The surface that this nanobody covers is made mostly of loops, with a little helix and strand, and it is rich in charge: arginines and a lysine lie alongside aspartates and small polar residues. It belongs to an oxidoreductase from Mycobacteriaceae, and the sequence shown may be one domain of that protein.

Target sequence: MLDEFDLARLGELPQIEITTPQSHGSPVQRGPSVRTVLDAAGAADIRSVRIEGSDPAQTLTAAELTDRVVLSFTKRDTVKLAAADLDRDRWVRDVQTVVVNP

Starting nanobody: EVQLVESGGGLVQAGGSLRLSCAASGSTLGIYYNRWYRQAPGKQRELVASITRSGSTNYVDSVKGRFTISRDNAENTLYLQMNSLKPEDTAVYYCWDLDGDDDDIDYWGQGTQVTVSS

Predicted structure:
Amino acid sequence: MLDEFDLARLGELPQIEITTPQSHGSPVQRGPSVRTVLDAAGAADIRSVRIEGSDPAQTLTAAELTDRVVLSFTKRDTVKLAAADLDRDRWVRDVQTVVVNP
Amino acid sequence: EVQLVESGGGLVQAGGSLRLSCAASGSTLGIYYNRWYRQAPGKQRELVASITRSGSTNYVDSVKGRFTISRDNAENTLYLQMNSLKPEDTAVYYCWDLDGDDDDIDYWGQGTQVTVSS
Repeated sequence: MLDEFDLARLGELPQIEITTPQSHGSPVQRGPSVRTVLDAAGAADIRSVRIEGSDPAQTLTAAELTDRVVLSFTKRDTVKLAAADLDRDRWVRDVQTVVVNP
Repeated sequence: EVQLVESGGGLVQAGGSLRLSCAASGSTLGIYYNRWYRQAPGKQRELVASITRSGSTNYVDSVKGRFTISRDNAENTLYLQMNSLKPEDTAVYYCWDLDGDDDDIDYWGQGTQVTVSS
């Protein structure tokens, strides 16, 4: 295990804001990018990541894992995987684990 | 009030077929995507199949080629056609929908029992 973050620590990382029309109930996503979290955790040589939460796990390639892929804070004290360039069915709510190079 | 009501479960011999239905009220299916899950006794609930707004489908490996998810938007109904059933398909099957106004919220049906005898 490289590192462990609670919501407060995630909130202290650099934040980005993206607009996601595929989520019209919550069209603006705000939080640290996945790359920012992984950099803070000391991850290196990232070829892919698996995101695990309350939705089916998603594995993102390095190409899919842009600087605009976020762990977005929700109104329910959780974070979700979101990006404008990911179809909505690839988003993962209530993220608990990010696995580097699974 | 959102309600998802599954039907079509029952007892079937191995190799047989069943078609599950999920009628939705208080919500509109297909705004984002819909899923079928199942839970066998003593196991965690697992994804079976998903279908997107555009109709693209995805399946867990153990059911590929045997199960077909579909949605009838006019009837607001989600389906799971299950062919070539095996005893390991025995489970309670659940319909799942994502809320149209707050897509951080989901809804689950009550489940329908599928029992496949050898």

Every structure and outcome here is computed, and binding has not been measured. Residues are numbered sequentially along each chain, without an antibody numbering scheme.

At the start, the binder's CDR3 residues Asp102, Asp103, Asp104 and Asp106 form salt bridges with target Arg76, Arg88, Lys80 and Arg93, respectively. In CDR1, Tyr32 and Tyr33 rest against target Arg88, while Arg35 pairs with target Asp55. Each trial mutates the best binder so far, called the parent, and is compared with it.

## Trial 1: Position 33

Mutating Tyr33 to Ala gives a higher predicted affinity. The tyrosine lies against target Arg88 and Asp89, whereas alanine only grazes Asp89. Lost contact does not itself explain a gain, but the bulky ring may hinder its neighbours from settling onto this charged patch. Ala33 is carried forward.

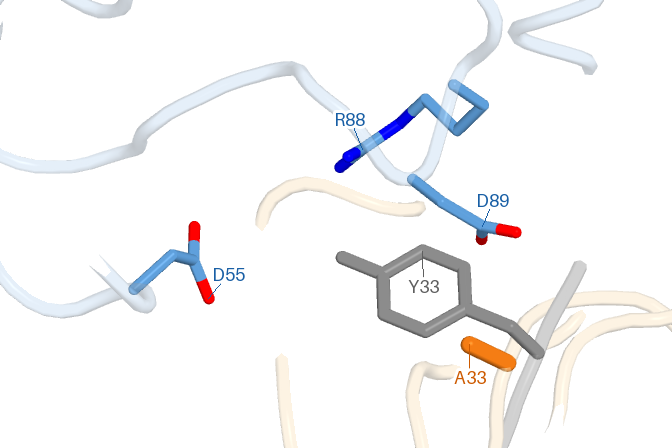
Tyr33 to Ala near target Asp55, Arg88 and Asp89, with the old side chain gray, the new one orange and target residues blue. In every panel, a dashed line is a polar contact in that particular model; the text counts only contacts that most of the models share.

## Trial 2: Position 102

With Asp102 to Gly, predicted affinity is far lower. Although Asp102 pairs with target Arg76 in the starting design, it has no stable partner in this parent. Even so, the glycine variant cannot be placed reliably on the target. Added flexibility or lost negative charge may unsettle CDR3, and the parent stays.

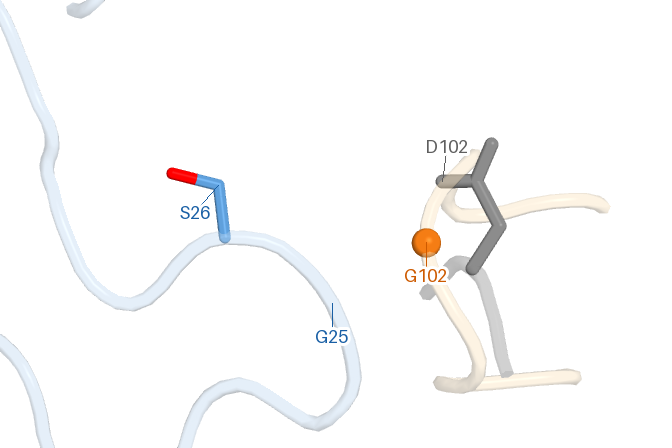
Asp102 to Gly, with target Gly25 and Ser26.

## Trial 3: Positions 32, 102 and 105

Tyr32 to Glu, Asp102 to Glu and Ile105 to Thr together leave predicted affinity much lower. In the parent, Tyr32 hydrogen-bonds to the backbone of target His24 and leans on Arg88, while binder Ile105 just brushes target Arg93 and Asp102 has no lasting contact. The variant has no dependable binding arrangement. Losing the tyrosine is a plausible cause, but the three effects cannot be separated.

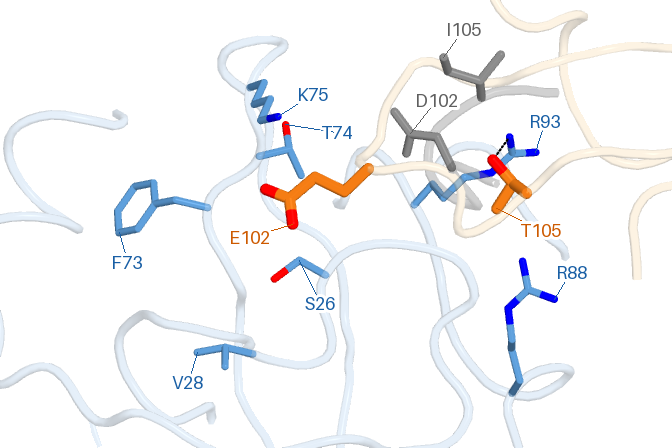
Asp102 to Glu and Ile105 to Thr, with target residues including Thr74, Arg88 and Arg93.

## Trial 4: Position 104

Predicted affinity is far lower after Asp104 to Tyr. The aspartate sits against target Thr74 and Lys80, forms a salt bridge with that lysine and has a backbone hydrogen bond to Arg93. With tyrosine, the binder's placement becomes uncertain. A large neutral ring cannot supply the charge pair and probably fits the space poorly.

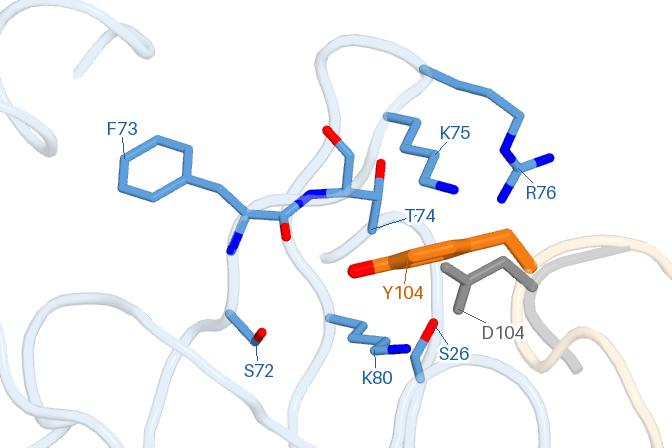
Asp104 to Tyr, overlaid on the parent's pose, near target Thr74, Arg76 and Lys80.

## Trial 5: Positions 31, 54 and 58

This trial combines Ile31 to Arg, Ser54 to Gly and Asn58 to Asp, and predicted affinity is lower. Arg31 makes fuller contact with target His24 than isoleucine does, while positions 54 and 58 have no consistent contact before or after. Target Asp89 also gains packing from binder Ala33 and a backbone hydrogen bond with binder Arg53. These additions do not explain the decline, and they show that more contacts need not make a better design.

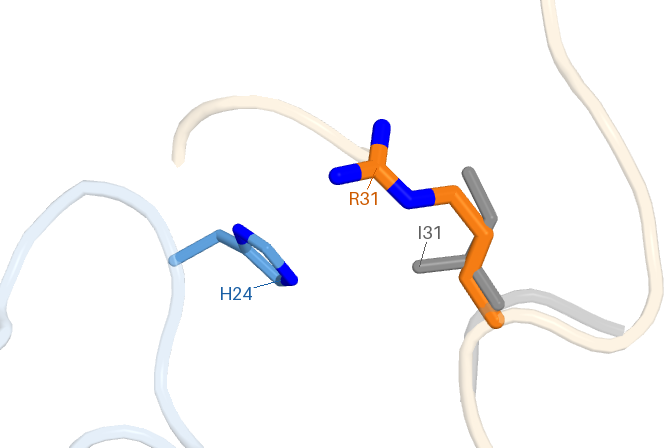
Ile31 to Arg, beside target His24.

## Trial 6: Positions 53, 99 and 100

When Arg53 to Ser, Asp99 to Arg and Gly100 to Ala are made together, predicted affinity is higher. Position 53 gives up a faint contact with target Asp89, and position 99 has no regular partner in either form. Ala100 skims target His24 and Gly25, where glycine reaches only His24.

Elsewhere, binder Tyr32 now packs against target His24, and binder Ala33 against target Asp89. The benefit may be indirect, perhaps because alanine restricts the loop more than glycine does, though no single mutation can be credited. All three join Ala33 in the new parent.

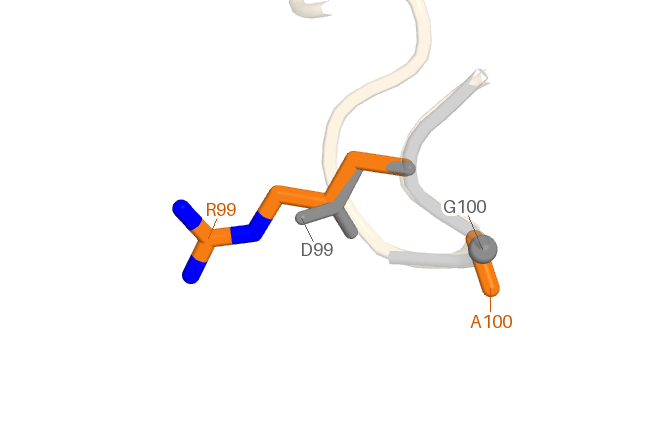
Gly100 to Ala and Asp99 to Arg, with no target residue near enough to be drawn.

## Trial 7: Position 32

Changing Tyr32 to Ala makes predicted affinity much lower. Tyrosine lies against target His24 and Arg88 and hydrogen-bonds to the His24 backbone; alanine keeps none of this, and binder Ala33 also loses its packing with target Asp89. New contacts from binder Ile31 to target His24 and from binder Asp103 to target Lys80 evidently do not compensate. Unlike trial 3, this isolates the tyrosine's contribution.

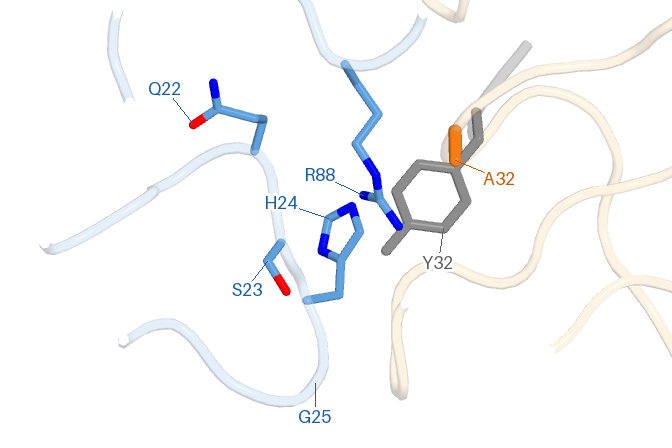
Tyr32 to Ala, with target Gln22 through Gly25 and Arg88.

## Trial 8: Position 35

For Arg35 to Trp, predicted affinity is far lower. In the parent, the arginine forms salt bridges with target Asp55 and Asp89 and rests on Pro56, although it also sits near the like charge of target Arg93. Tryptophan yields no trustworthy model of the complex. The salt bridges appear to be worth more than any relief from repulsion.

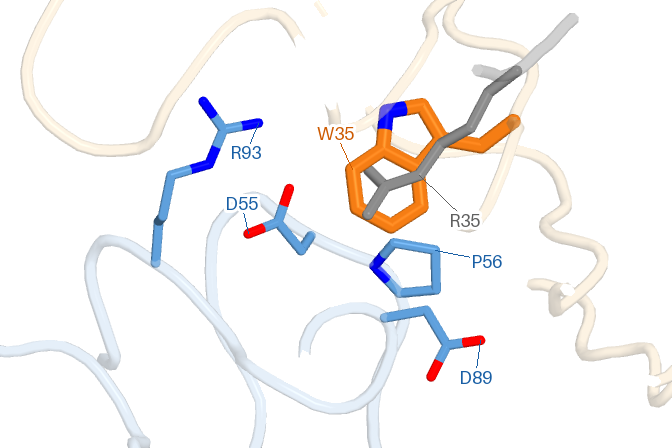
Arg35 to Trp, among target Asp55, Pro56, Asp89 and Arg93.

## Trial 9: Position 35

Arg35 to Tyr also results in a much lower predicted affinity. Tyrosine can donate a hydrogen bond, but it has no positive charge for target Asp55 and Asp89, and the binder finds no clear position. Two aromatic replacements with the same result suggest that bulk cannot stand in for charge here.

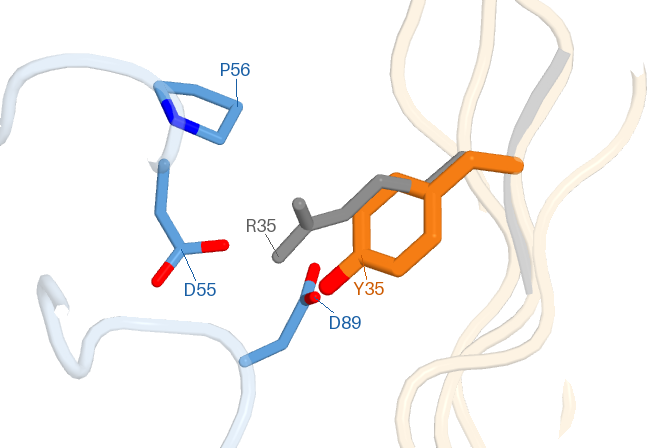
Arg35 to Tyr, overlaid on the parent's pose, with target Asp55, Pro56 and Asp89.

## Trial 10: Position 103

The Asp103 to Thr variant has a far lower predicted affinity. Aspartate nestles against target Ser23 and Arg88, with a hydrogen bond to the serine and both a salt bridge and a backbone hydrogen bond to the arginine. The variant's contacts are too uncertain to read. Threonine is polar but neutral and branched, so it probably cannot link these two parts of the target in the same way.

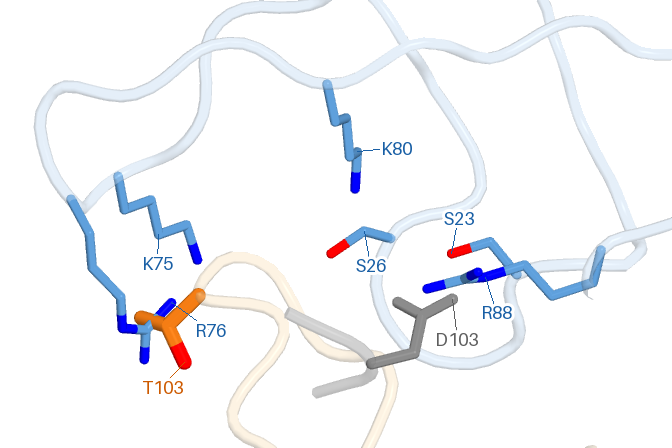
Asp103 to Thr, overlaid on the parent's pose, near target Ser23, Lys80 and Arg88.

## Trial 11: Position 32

Predicted affinity is much lower with Tyr32 to Ile, and no convincing complex emerges. Isoleucine offers more hydrophobic bulk than alanine, yet it likewise lacks a flat ring to lay against target His24 and Arg88 and a hydroxyl for hydrogen bonding. Hydrophobicity alone seems insufficient at this position.

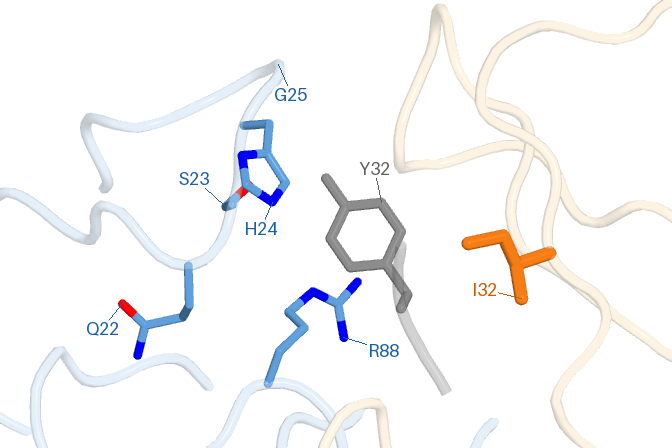
Tyr32 to Ile, overlaid on the parent's pose, near target Ser23, His24 and Arg88.

## Trial 12: Position 98

Leu98 to Tyr sends predicted affinity far lower. The leucine has only glancing contact with target Arg88 and Arg93, yet with tyrosine the binder's position is unresolved. Such light contacts explain little. One possibility is that the longer, rigid ring crowds the arginines or distorts the base of CDR3.

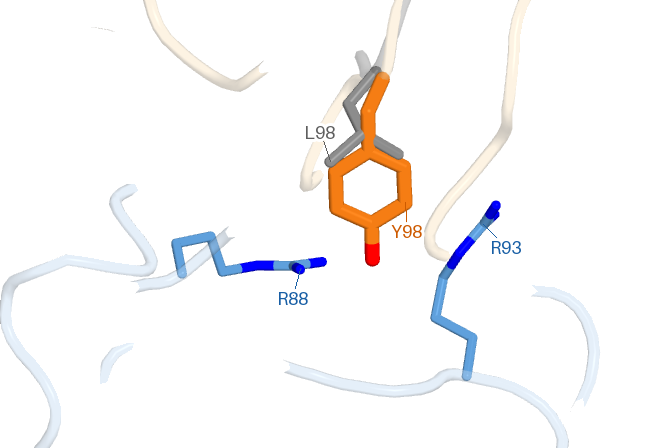
Leu98 to Tyr, overlaid on the parent's pose, with target Arg88 and Arg93.

## Trial 13: Positions 32, 101 and 106

Combining Tyr32 to Trp, Asp101 to Thr and Asp106 to Glu gives a much lower predicted affinity. In the parent, Tyr32 holds target His24 and Arg88, Asp101 grazes target Gly25, and Asp106 packs and pairs with target Arg93. The variant has no reliable interface. Two of the mutations keep their chemical class but add size, which may spoil a close fit, although any of the three could be responsible.

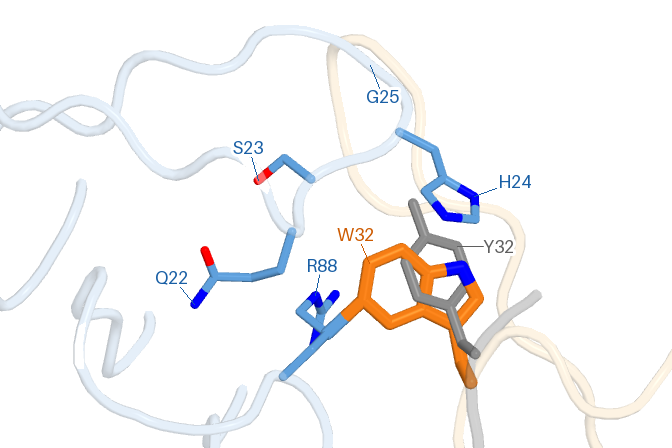
Tyr32 to Trp, with target Gln22 through Gly25 and Arg88.

## Trial 14: Position 101

After Asp101 to Gly, predicted affinity is far lower. The aspartate's slight contact with target Gly25 does not account for this, or for the variant's uncertain placement. As at position 102, glycine may loosen the loop, or the lost charge may weaken its attraction to a basic surface.

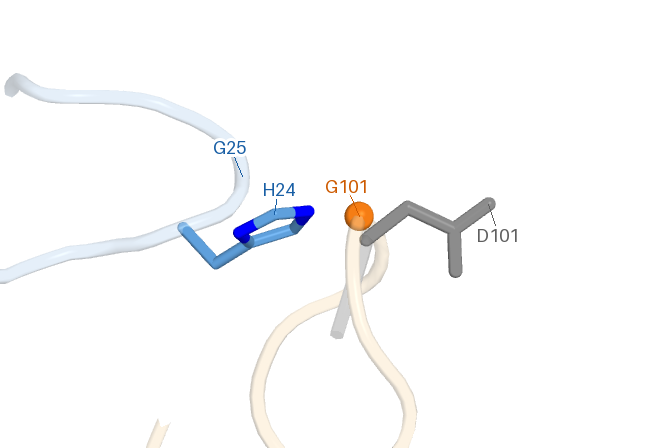
Asp101 to Gly, beside target His24 and Gly25.

## Trial 15: Positions 32, 101 and 103

With Tyr32 to Phe, Asp101 to Lys and Asp103 to Asn, predicted affinity is much lower, and the binding mode is poorly defined. Phenylalanine lacks the hydroxyl that probably bonds to the backbone of target His24. Lysine reverses the charge near target Gly25, and asparagine cannot form a salt bridge with target Arg88. Each is a reasonable suspect, but none is tested alone.

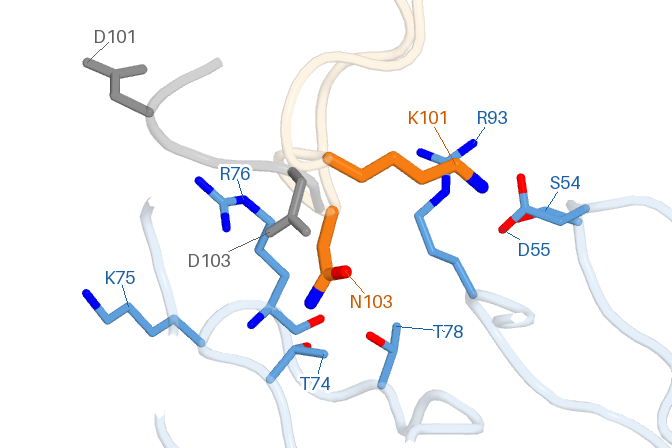
Asp103 to Asn and Asp101 to Lys, overlaid on the parent's pose, with target residues including Asp55, Arg76 and Arg93.

## Trial 16: Position 103

Mutating Asp103 to Phe leaves predicted affinity far lower. The ring can neither hydrogen-bond to target Ser23 nor balance the charge of target Arg88, and the binder is not placed with any certainty. Threonine, asparagine and phenylalanine all remove the negative charge, which is consistent with a need for a carboxylate here.

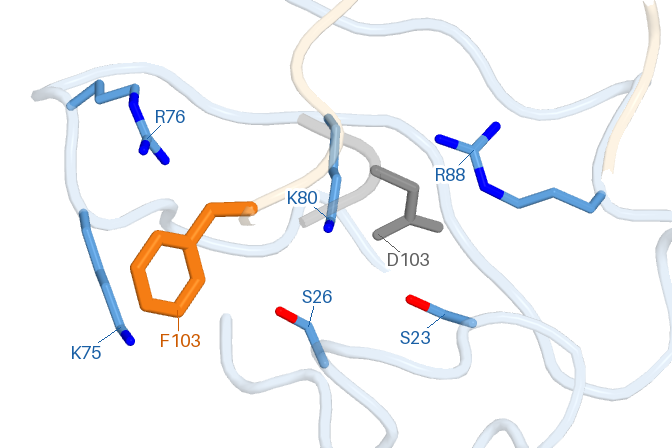
Asp103 to Phe, overlaid on the parent's pose, near target Ser23, Lys80 and Arg88.

## Trial 17: Position 34

Asn34 to Lys produces a much lower predicted affinity. The asparagine has no persistent contact with the target and the variant gives no dependable complex, so contacts offer no explanation. A long, charged side chain may disturb the binder's own structure between Ala33 and Arg35, both of which touch the target.

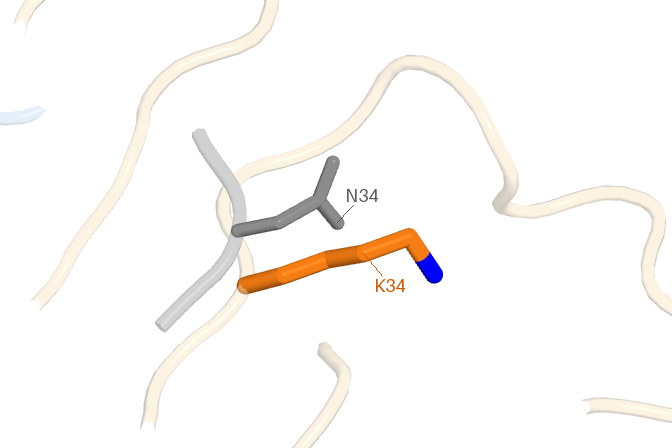
Asn34 to Lys, with no target residue near enough to be drawn.

## The resulting design

The best design is the parent from trial 6, which carries Tyr33 to Ala, Arg53 to Ser, Asp99 to Arg and Gly100 to Ala. Its predicted affinity is far higher than that of the starting nanobody, and its interface is modelled with confidence.

Final nanobody: EVQLVESGGGLVQAGGSLRLSCAASGSTLGIYANRWYRQAPGKQRELVASITSSGSTNYVDSVKGRFTISRDNAENTLYLQMNSLKPEDTAVYYCWDLRADDDDIDYWGQGTQVTVSS

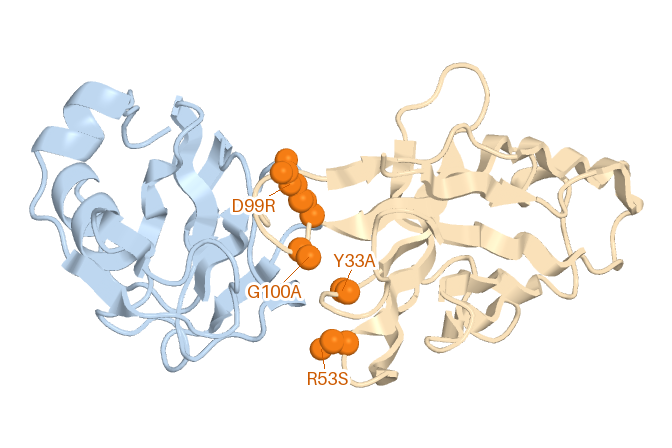
The whole final complex, with the target pale blue, the binder pale orange and side chains that differ from the start as orange spheres.

Against this target, the predictions favor an acidic CDR3 laid across the basic residues. Binder Asp103 meets target Ser23 and Arg88, Asp104 meets target Lys80, and Asp106 meets target Arg93, while binder Asp102 and Ile105 engage target Arg76. Single mutations support keeping aspartate at positions 101 through 104; the evidence for positions 105 and 106 comes only from contacts and combined mutations.

In CDR1, the predictions favor tyrosine at 32 for target His24 and Arg88, a small side chain such as alanine at 33 beside target Asp89, and arginine at 35 to bridge target Asp55 and Asp89. Binder Leu47 and Thr52, both untested, add packing against target Pro56 and Asp89, respectively.

The predictions argue against replacing Tyr32, trading the charge pairs for neutral side chains, or putting glycine at 101 or 102. They also disfavor tyrosine at 98 and lysine at 34, even though the residues they would replace make little or no contact with the target.